# Reshaping a Minibinder for an NTP Pyrophosphohydrolase

The target is an NTP pyrophosphohydrolase from Cryobacterium, and the sequence shown may be one domain of it.

Target sequence: MTAVTASDLRGRTHITSRALTRLIRVLSAEALTVSADQVTVGLTDAAGRLAVHVRAPIGITSLSATRSWPDPHSDGTVLQRTERARQHIRLETGRLTGTDVAHVIVQVSGATINPEGRRLL

Starting binder, 67 residues: QEEEEEEDEKIMRKLVRLLRELAEKNGFFRVNKFKPDGSFDIVWKPKKSASDVKAYSALMQLLANAQ

This is the structural model for those sequences.
């Protein structure tokens, strides 16, 4: 517990579309294992709710990915990973901002090979 | 330009990590409505700590301004 010192103490915090877009770029990069600069995010208003469109490649690790490319069942298909990413982005955006997310669309534009062991943290 | 983009990404990821920690600690937020200019207000639950509200606001402002 600390002393009351901020203008937001009236119970409201203003969030710009720029901040929200950048937050979603990071969430998408986490979910798809790519760099945030490879992610394009579009936000639209759906009757007072947030509609999110994400376009990005999906990341794969070089050693595991070359072994797993002929076996789509071992790490999950691109479709399965994309669906998990869509849900991650939707849930985390709502959790972190309180926005009511109507839907998230994730378009995977290709694959990006990540060096083995690299983490984008 | 490449160094600037890498540093911007590191900054953005750190800001999101800190936001995630605050969200985990505090739980729920609510919004009133998504405004036509793409902005909105978050209405905090009454139990939120004043320091956590201030920290969240600062992190979101920094995220908006990151290059």
């Amino acid at each position: 517990m600390t002393a009351v010192t901020a203008s937001d103490l009236r119970g409201r915090t203003h969030i710009t579309s720029r901040a929200l877009t950048r937050l979603i770029r990071v969430l998408s990069a986490e979910a798809l294992t790519v760099s945030a600069d490879q992610v394009t995010v579009g936000l639209t208003d759906a009757a007072g709710r947030l509609a999110v469109h994400v376009r990005a490649p999906i990341g794969i690790t070089s050693l595991s990915a070359t072994r797993s490319w002929p076996d789509p069942h071992s790490d999950g298909t691109v479709l399965q990973r994309t669906e998990r990413a869509r849900q991650h982005i939707r849930l985390e955006t709502g959790r972190l901002t309180g926005t009511d997310v109507a839907h998230v669309i994730v378009q995977v534009s290709g694959a990006t090979i990540n060096p083995e062991g690299r983490r984008l943290l | 330009q490449e160094e600037e983009e890498e540093e911007d990404e590191k900054i953005m990821r750190k800001l999101v990590r800190l936001l995630r920690e605050l969200a985990e600690k505090n739980g729920f937020f609510r919004v009133n409505k998504f405004k036509p200019d793409g902005s909105f207000d978050i209405v905090w639950k009454p139990k939120k700590s004043a320091s956590d509200v201030k920290a969240y606001s600062a992190l979101m402002q920094l995220l908006a301004n990151a290059q």

Everything below about structure and binding is computed: each complex is a predicted structure, judged at its binding interface, and nothing has been measured.

## 1. V16E + V53Y

V16 lies in the binder's helix 1, nestled against L23 and V26 of the target. V53, in helix 2, only grazes the target's T13. V16E + V53Y is predicted to weaken affinity for the target by a wide margin, so the starting design remains the best so far. The model cannot place this variant reliably, so its new contacts can't be read. A likely reason is that E16 brings charge to a greasy patch, though the share owed to Y53 is unknown.

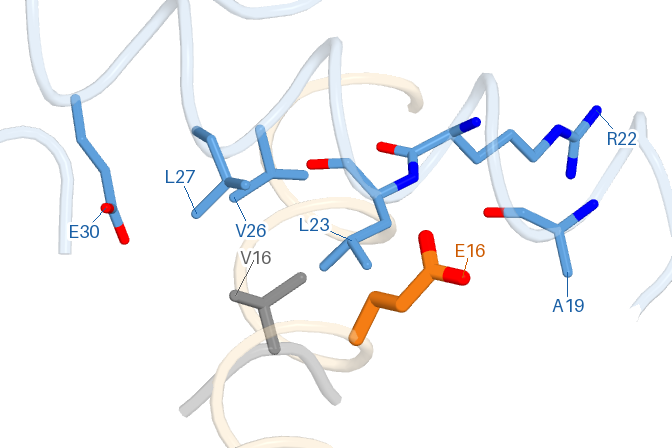
The V16E mutation, with the old side chain in gray, the new one in orange and target residues including L23 and V26 in blue. Each close-up shows one of several predicted models, with close polar atoms joined by dashes; the text counts only contacts that most of the models share.

## 2. R13E + R20Q + F40T + S51T

In helix 1, R13 hydrogen-bonds to the backbone of the target's V34, while R20 forms a salt bridge with E30 and E92 and lies against L96. F40, on the binder's strand, pairs backbone to backbone with I15 and covers I15, L20, T97 and T99. S51, in helix 2, has no steady contact. Once these four mutations are introduced, the interaction with the target is predicted to weaken greatly, and the best design so far is unchanged. Again no trustworthy placement emerges. T40 is smaller and more polar than F40, which probably hurts, but four mutations came together and none can be singled out.

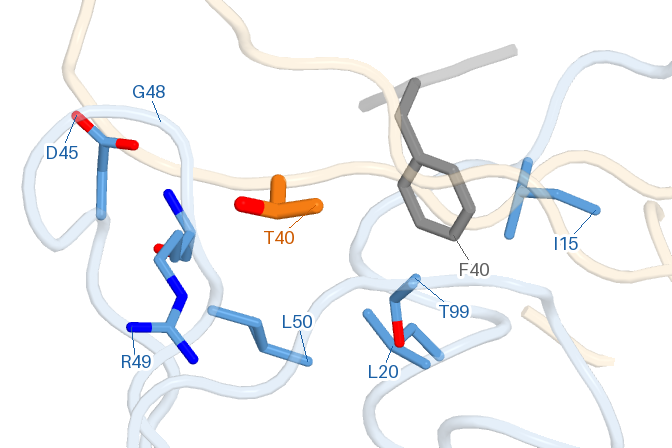
The F40T mutation, with the target's I15, L20, L50 and T99 nearby.

## 3. F29R + K54R

F29, in a binder loop, lightly brushes the target's L96, T97 and G98. K54, in helix 2, touches nothing steadily. For the F29R + K54R variant, predicted affinity relative to the best design so far stays about level, and the mutations are not kept. R29 loses even the light contact, while R54 now rests on the target's V4. F29 contributed little contact to begin with, which may be why its loss costs so little.

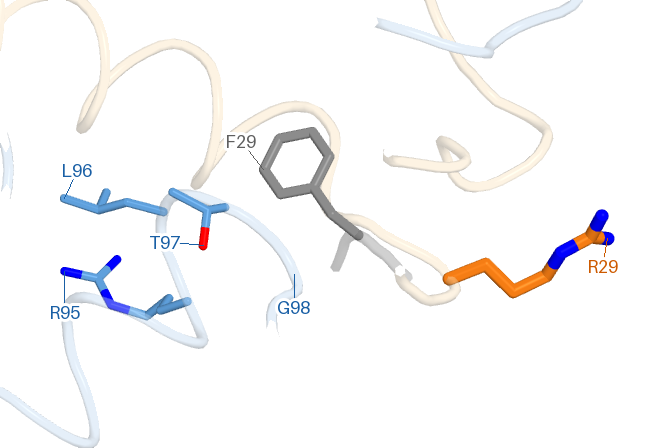
The F29R mutation, with the target's R95, L96, T97 and G98.

## 4. E9P + R20Q + F40H

E9, in helix 1, sits against the target's S35 and A36, hydrogen-bonds to the backbone of A36, and lies near the like-charged D37. R20 and F40 hold the salt bridge and the greasy strand contacts described above. For the binder carrying E9P + R20Q + F40H, association with the target is predicted to be strongly disfavored, and the best design so far stands. The pose is too uncertain to show contacts. H40 is more polar than F40 and probably suits that greasy site poorly, but the three effects cannot be separated.

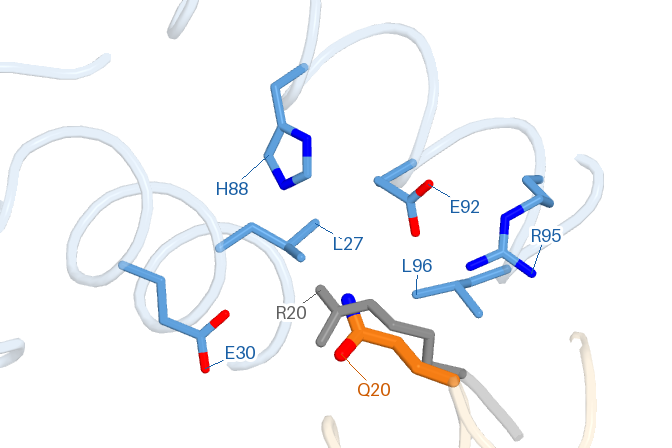
The R20Q mutation, with the target's E30, E92 and L96.

## 5. N32K + F40L

N32, in a binder loop, has no steady contact with the target, and F40 is the strand residue that covers I15, L20, T97 and T99. The N32K + F40L variant is predicted to keep about the same affinity, so the best design so far is not replaced. L40 retains the backbone pairing with I15 and still covers I15, L20 and T99, though not T97. K32 remains free, and the binder's Y56 now also reaches I15. Leucine is greasy like phenylalanine, which likely explains the small change.

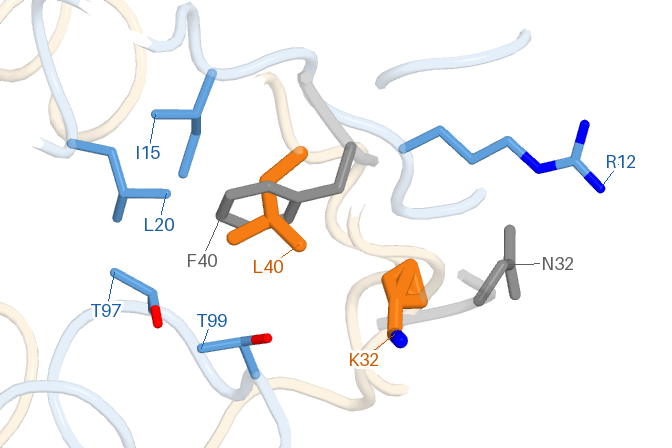
The F40L and N32K mutations, with the target's I15, L20, T97 and T99.

## 6. L19Y + D37H

L19, in helix 1, skims the target's L23 and L96. The binder's own D37, in a loop, skims the target's S17. L19Y + D37H is predicted to weaken affinity for the target severely, and the mutations are dropped. The variant has no dependable pose. Tyrosine is bulkier than leucine and may not fit beside the target here, but the part played by H37 is unresolved.

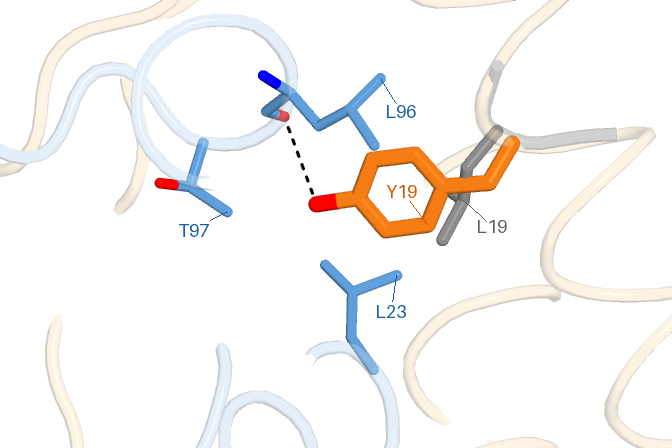
The L19Y mutation, with the target's L23, L96 and T97.

## 7. F29P + F40I + M60F

F29 lightly brushes L96, T97 and G98, F40 pairs with I15 and covers its neighbors, and M60, in helix 2, lies against the target's I15 and A19. Once F29P + F40I + M60F is introduced, the interaction with the target is predicted to strengthen, and this becomes the best design so far. P29 settles on T97. I40 keeps the backbone pairing and covers L20, T97 and T99, while F60 reaches I15 and L23. Elsewhere, the binder's F28 meets R95, and N32 bonds with T97 and G98. The larger greasy surface of F60 may help, although the three mutations are not tested apart.

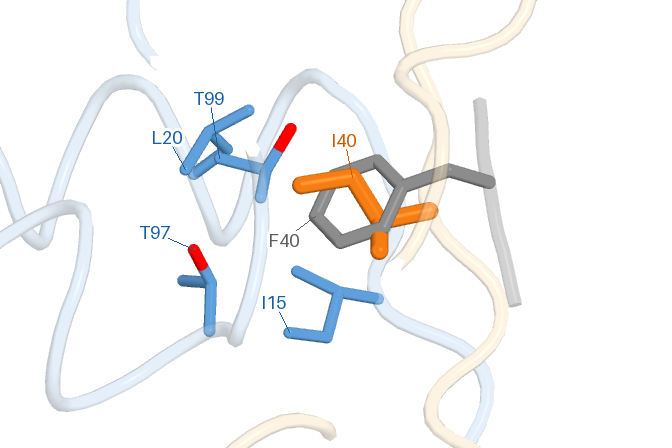
The F40I mutation, with the target's I15, L20, T97 and T99.

## 8. E9L + I40Y + D41W + F60Y

E9 holds its contacts with S35 and A36, I40 and F60 are the residues just described, and D41, on the strand, hydrogen-bonds to the target's H14. For the E9L + I40Y + D41W + F60Y variant, predicted affinity falls relative to the best design so far, which is retained. L9 touches only D37, Y40 shifts to L20 and L50 and loses the backbone pairing with I15, and W41 lies on H14. Y60 keeps I15 and bonds to the backbone of L96, but L23 is lost, as are N32's bonds. Tyrosine's size and hydroxyl group may suit position 40 poorly.

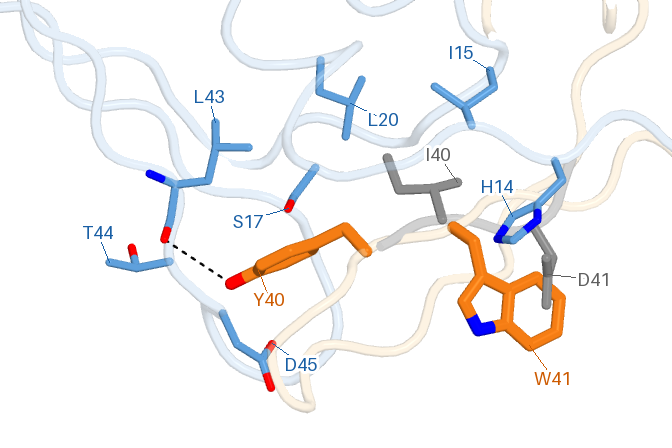
The I40Y and D41W mutations, with the target's H14, I15 and L20.

## 9. E6Y + F34L + L63V

E6, in a loop, has no steady contact. F34, also in a loop, covers the target's L20, T44, D45, R49 and L50 and pairs through its backbone with G48. L63, in helix 2, lies on R22 and L23 and makes a backbone hydrogen bond to R22. For the binder carrying E6Y + F34L + L63V, association with the target is predicted to be disfavored, so nothing is carried forward. Y6 stays free. L34 keeps only D45 and L50, and V63 trades its packing on R22 and L23 for A19. Leucine lacks phenylalanine's broad ring, a plausible reason for the thinner coverage.

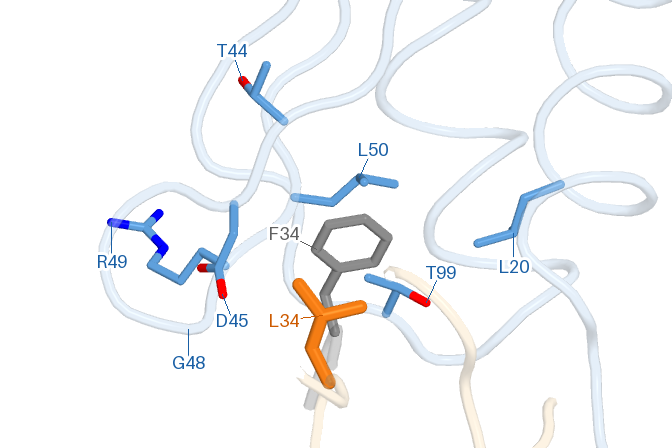
The F34L mutation, with the target's L20, T44, D45, G48 and L50.

## 10. L19I + A23V

L19 and A23 share helix 1, and both only skim the target's L96. The L19I + A23V variant is predicted to gain affinity and becomes the best design so far. I19 now rests firmly on L96, and V23 on R95 and L96. The binder's Y56 also gains T13 and I15, while N32 loses a bond to T99. Valine offers more greasy surface than alanine, which probably suits L96, though the two mutations arrive together.

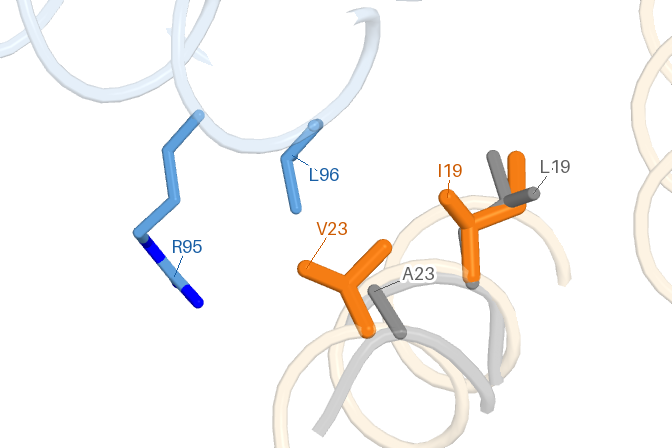
The A23V and L19I mutations, with the target's R95 and L96.

## 11. V16A + D41E + F60M + L63I

V16 covers L23 and V26, D41 hydrogen-bonds to H14, F60 covers I15, A19, L23 and T97, and L63 lies on R22 and L23. V16A + D41E + F60M + L63I is predicted to weaken affinity for the target greatly, leaving the best design so far in place. A16 only grazes L23 and V26, and M60 loses T97. E41 gains a salt bridge with R12, and I63 adds A19. Alanine's smaller greasy surface may contribute, but the contacts do not fully explain so large a drop.

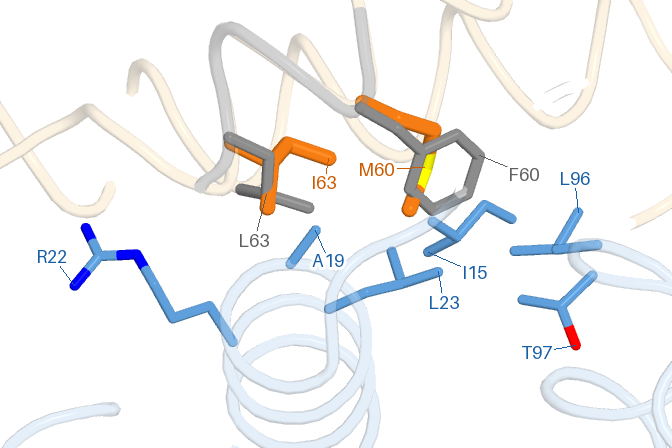
The F60M and L63I mutations, with the target's I15, A19, R22 and L23.

## 12. E5L + I42V + V53Q + A66V

E5, in a loop, lies near the like-charged D37 of the target. I42, on the strand, pairs with T13 and covers it, V53 grazes T13, and A66, near the chain's end, makes a backbone hydrogen bond to R22. Once E5L + I42V + V53Q + A66V is introduced, the interaction is predicted to strengthen, and this becomes the best design so far. L5 skims S35, V42 keeps its pairing and reaches I15 and T97, and V66 keeps its bond. Q53 bonds to T13 and the backbone of R12, while W44 gives up contacts nearby. Glutamine's side chain can hydrogen-bond where valine's cannot, a likely but unisolated benefit.

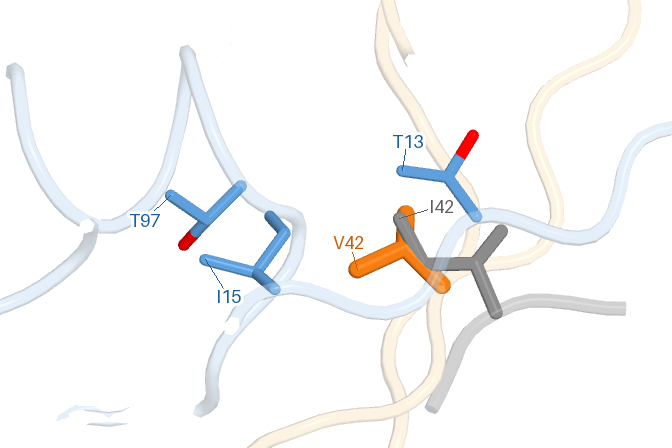
The I42V mutation, with the target's T13, I15 and T97.

## 13. Y56S + V66W

Y56, in helix 2, lies against T13 and hydrogen-bonds to the backbone of L96. V66 holds its backbone bond to R22. For the Y56S + V66W variant, predicted affinity falls steeply relative to the best design so far, which stays. S56 has no steady contact, while W66 keeps the bond to R22. Serine is probably too small to replace tyrosine's contacts, though W66 may also play a part.

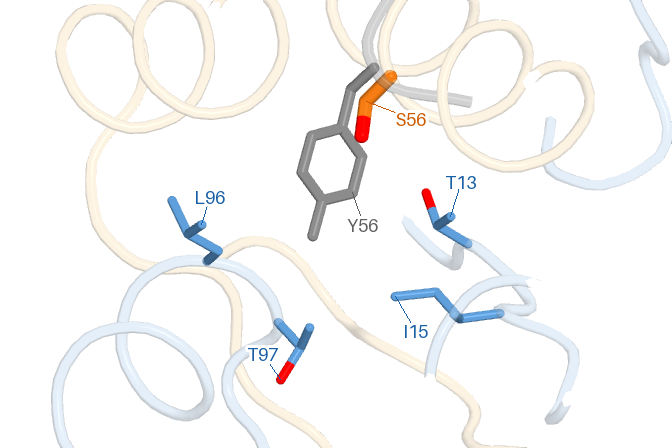
The Y56S mutation, with the target's T13, I15 and L96.

## 14. E2L + E9A

E2, in a loop, touches nothing steadily, and E9 has its contacts with S35 and A36 beside D37. For the binder carrying E2L + E9A, association with the target is predicted to be about on par with the best design so far, and the mutations are set aside. L2 stays free and A9 merely skims S35, A36 and D37. Removing a negative charge near D37 may offset the lost contacts.

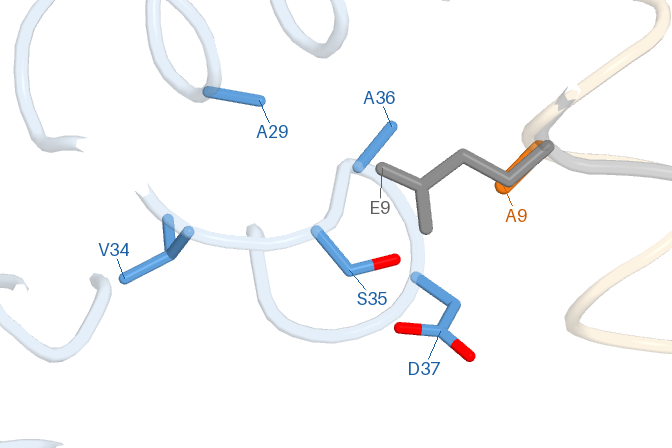
The E9A mutation, with the target's S35, A36 and D37.

## 15. G38N + D41E

G38, in a loop, brushes T16, S17 and L20. D41 now has a salt bridge with R12 as well as its bond to H14. The G38N + D41E variant is predicted to keep roughly its affinity, so the best design so far remains. N38 lies on L43 and bonds to its backbone. E41 loses H14 but keeps R12, and F34 loses several contacts. Glutamate preserves aspartate's negative charge, which may explain the tolerance.

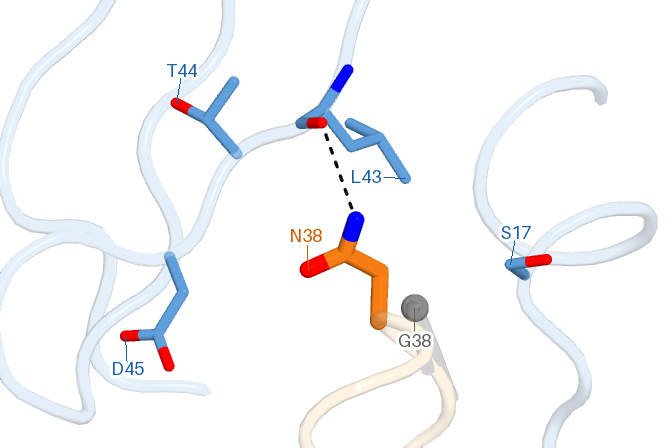
The G38N mutation, with the target's S17, L43 and T44.

## 16. I40E + D41Q + F60R

I40 pairs with I15 and covers I15 and T97, D41 bridges to R12, and F60 covers I15, L23 and T97. I40E + D41Q + F60R is predicted to weaken affinity for the target by a large margin, and the best design so far is kept. E40 and Q41 make only glancing contacts, and R60 bonds to T13 but loses L23 and T97. Charged side chains probably fit this greasy area badly, though the three effects are not separated.

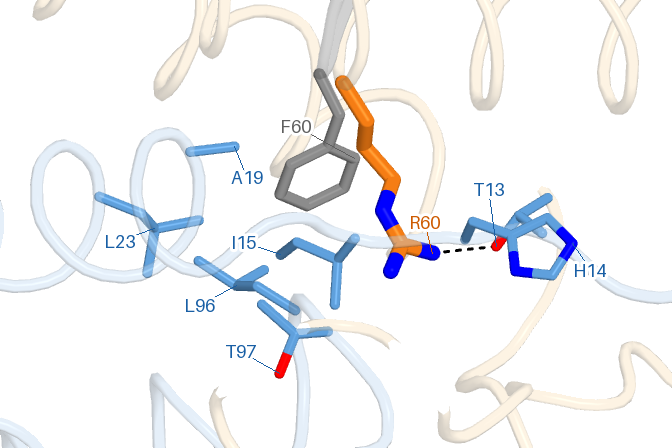
The F60R mutation, with the target's T13, I15, L23 and T97.

## 17. R20P + S39G

R20 forms the salt bridge with E30 and E92 and lies on L96, and S39, in a loop, rests on T16. Once R20P + S39G is introduced, the interaction is predicted to persist nearly unaltered, and the mutations are not adopted. P20 still covers L96 without the salt bridge, and G39 only skims its neighbors. The contacts do not explain why losing the salt bridge costs so little.

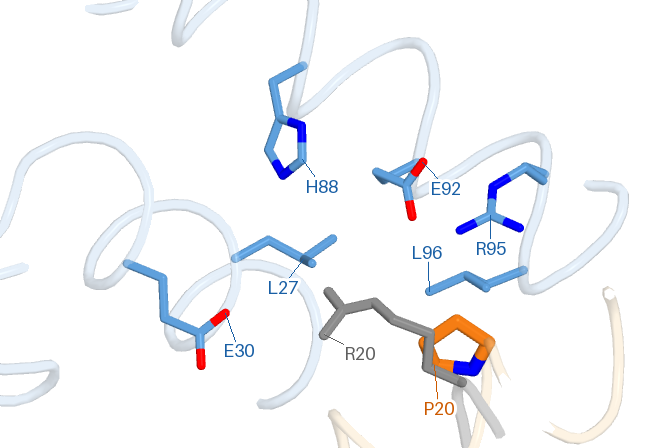
The R20P mutation, with the target's E30, E92 and L96.

## The best design overall

The best design is the variant from section 12, which carries E5L, L19I, A23V, F29P, F40I, I42V, V53Q, M60F and A66V. Its predicted affinity is far above the starting design's.

Final binder: QEEELEEDEKIMRKLVRLIRELVEKNGFPRVNKFKPDGSIDVVWKPKKSASDQKAYSALFQLLANVQ

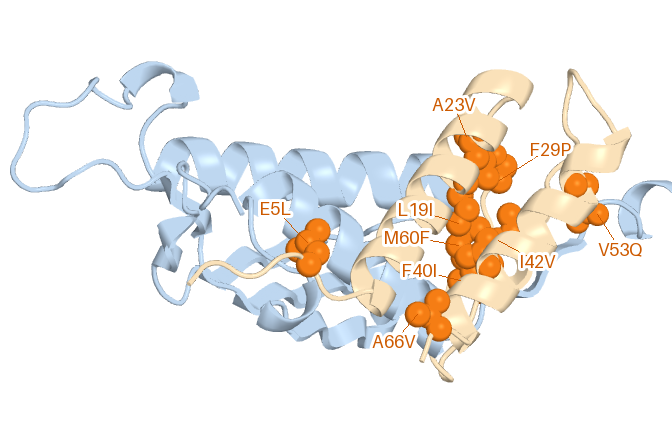
The whole final complex, with the target in pale blue, the binder in pale orange and the side chains that differ from the start as orange spheres.

## What this target wants from a binder

The predictions favor a greasy core around the target's I15, L20, L23, L96 and T97. Position 40 does best with a greasy side chain such as isoleucine, phenylalanine or leucine; every variant with a polar or charged residue there, or tyrosine, fares worse. Position 60 appears to favor phenylalanine, and valine at 16 seems worth keeping, since both the charged and the smaller replacement sit in much weaker variants. Modest greasy residues at 19 and 23 suit L96. F34 and Y56 look valuable for their broad contacts, though their replacements were always tested in company.

Along the target's edge at R12 and T13, the predictions favor a negative charge at 41 and a hydrogen-bonding glutamine at 53. Positions 9 and 20 are less clear: E9A and R20P, each with one partner mutation, leave predicted affinity about level, so their polar contacts may be dispensable. What to avoid most is charge in the greasy core. Because most mutations came in groups, these remain preferences to test one at a time.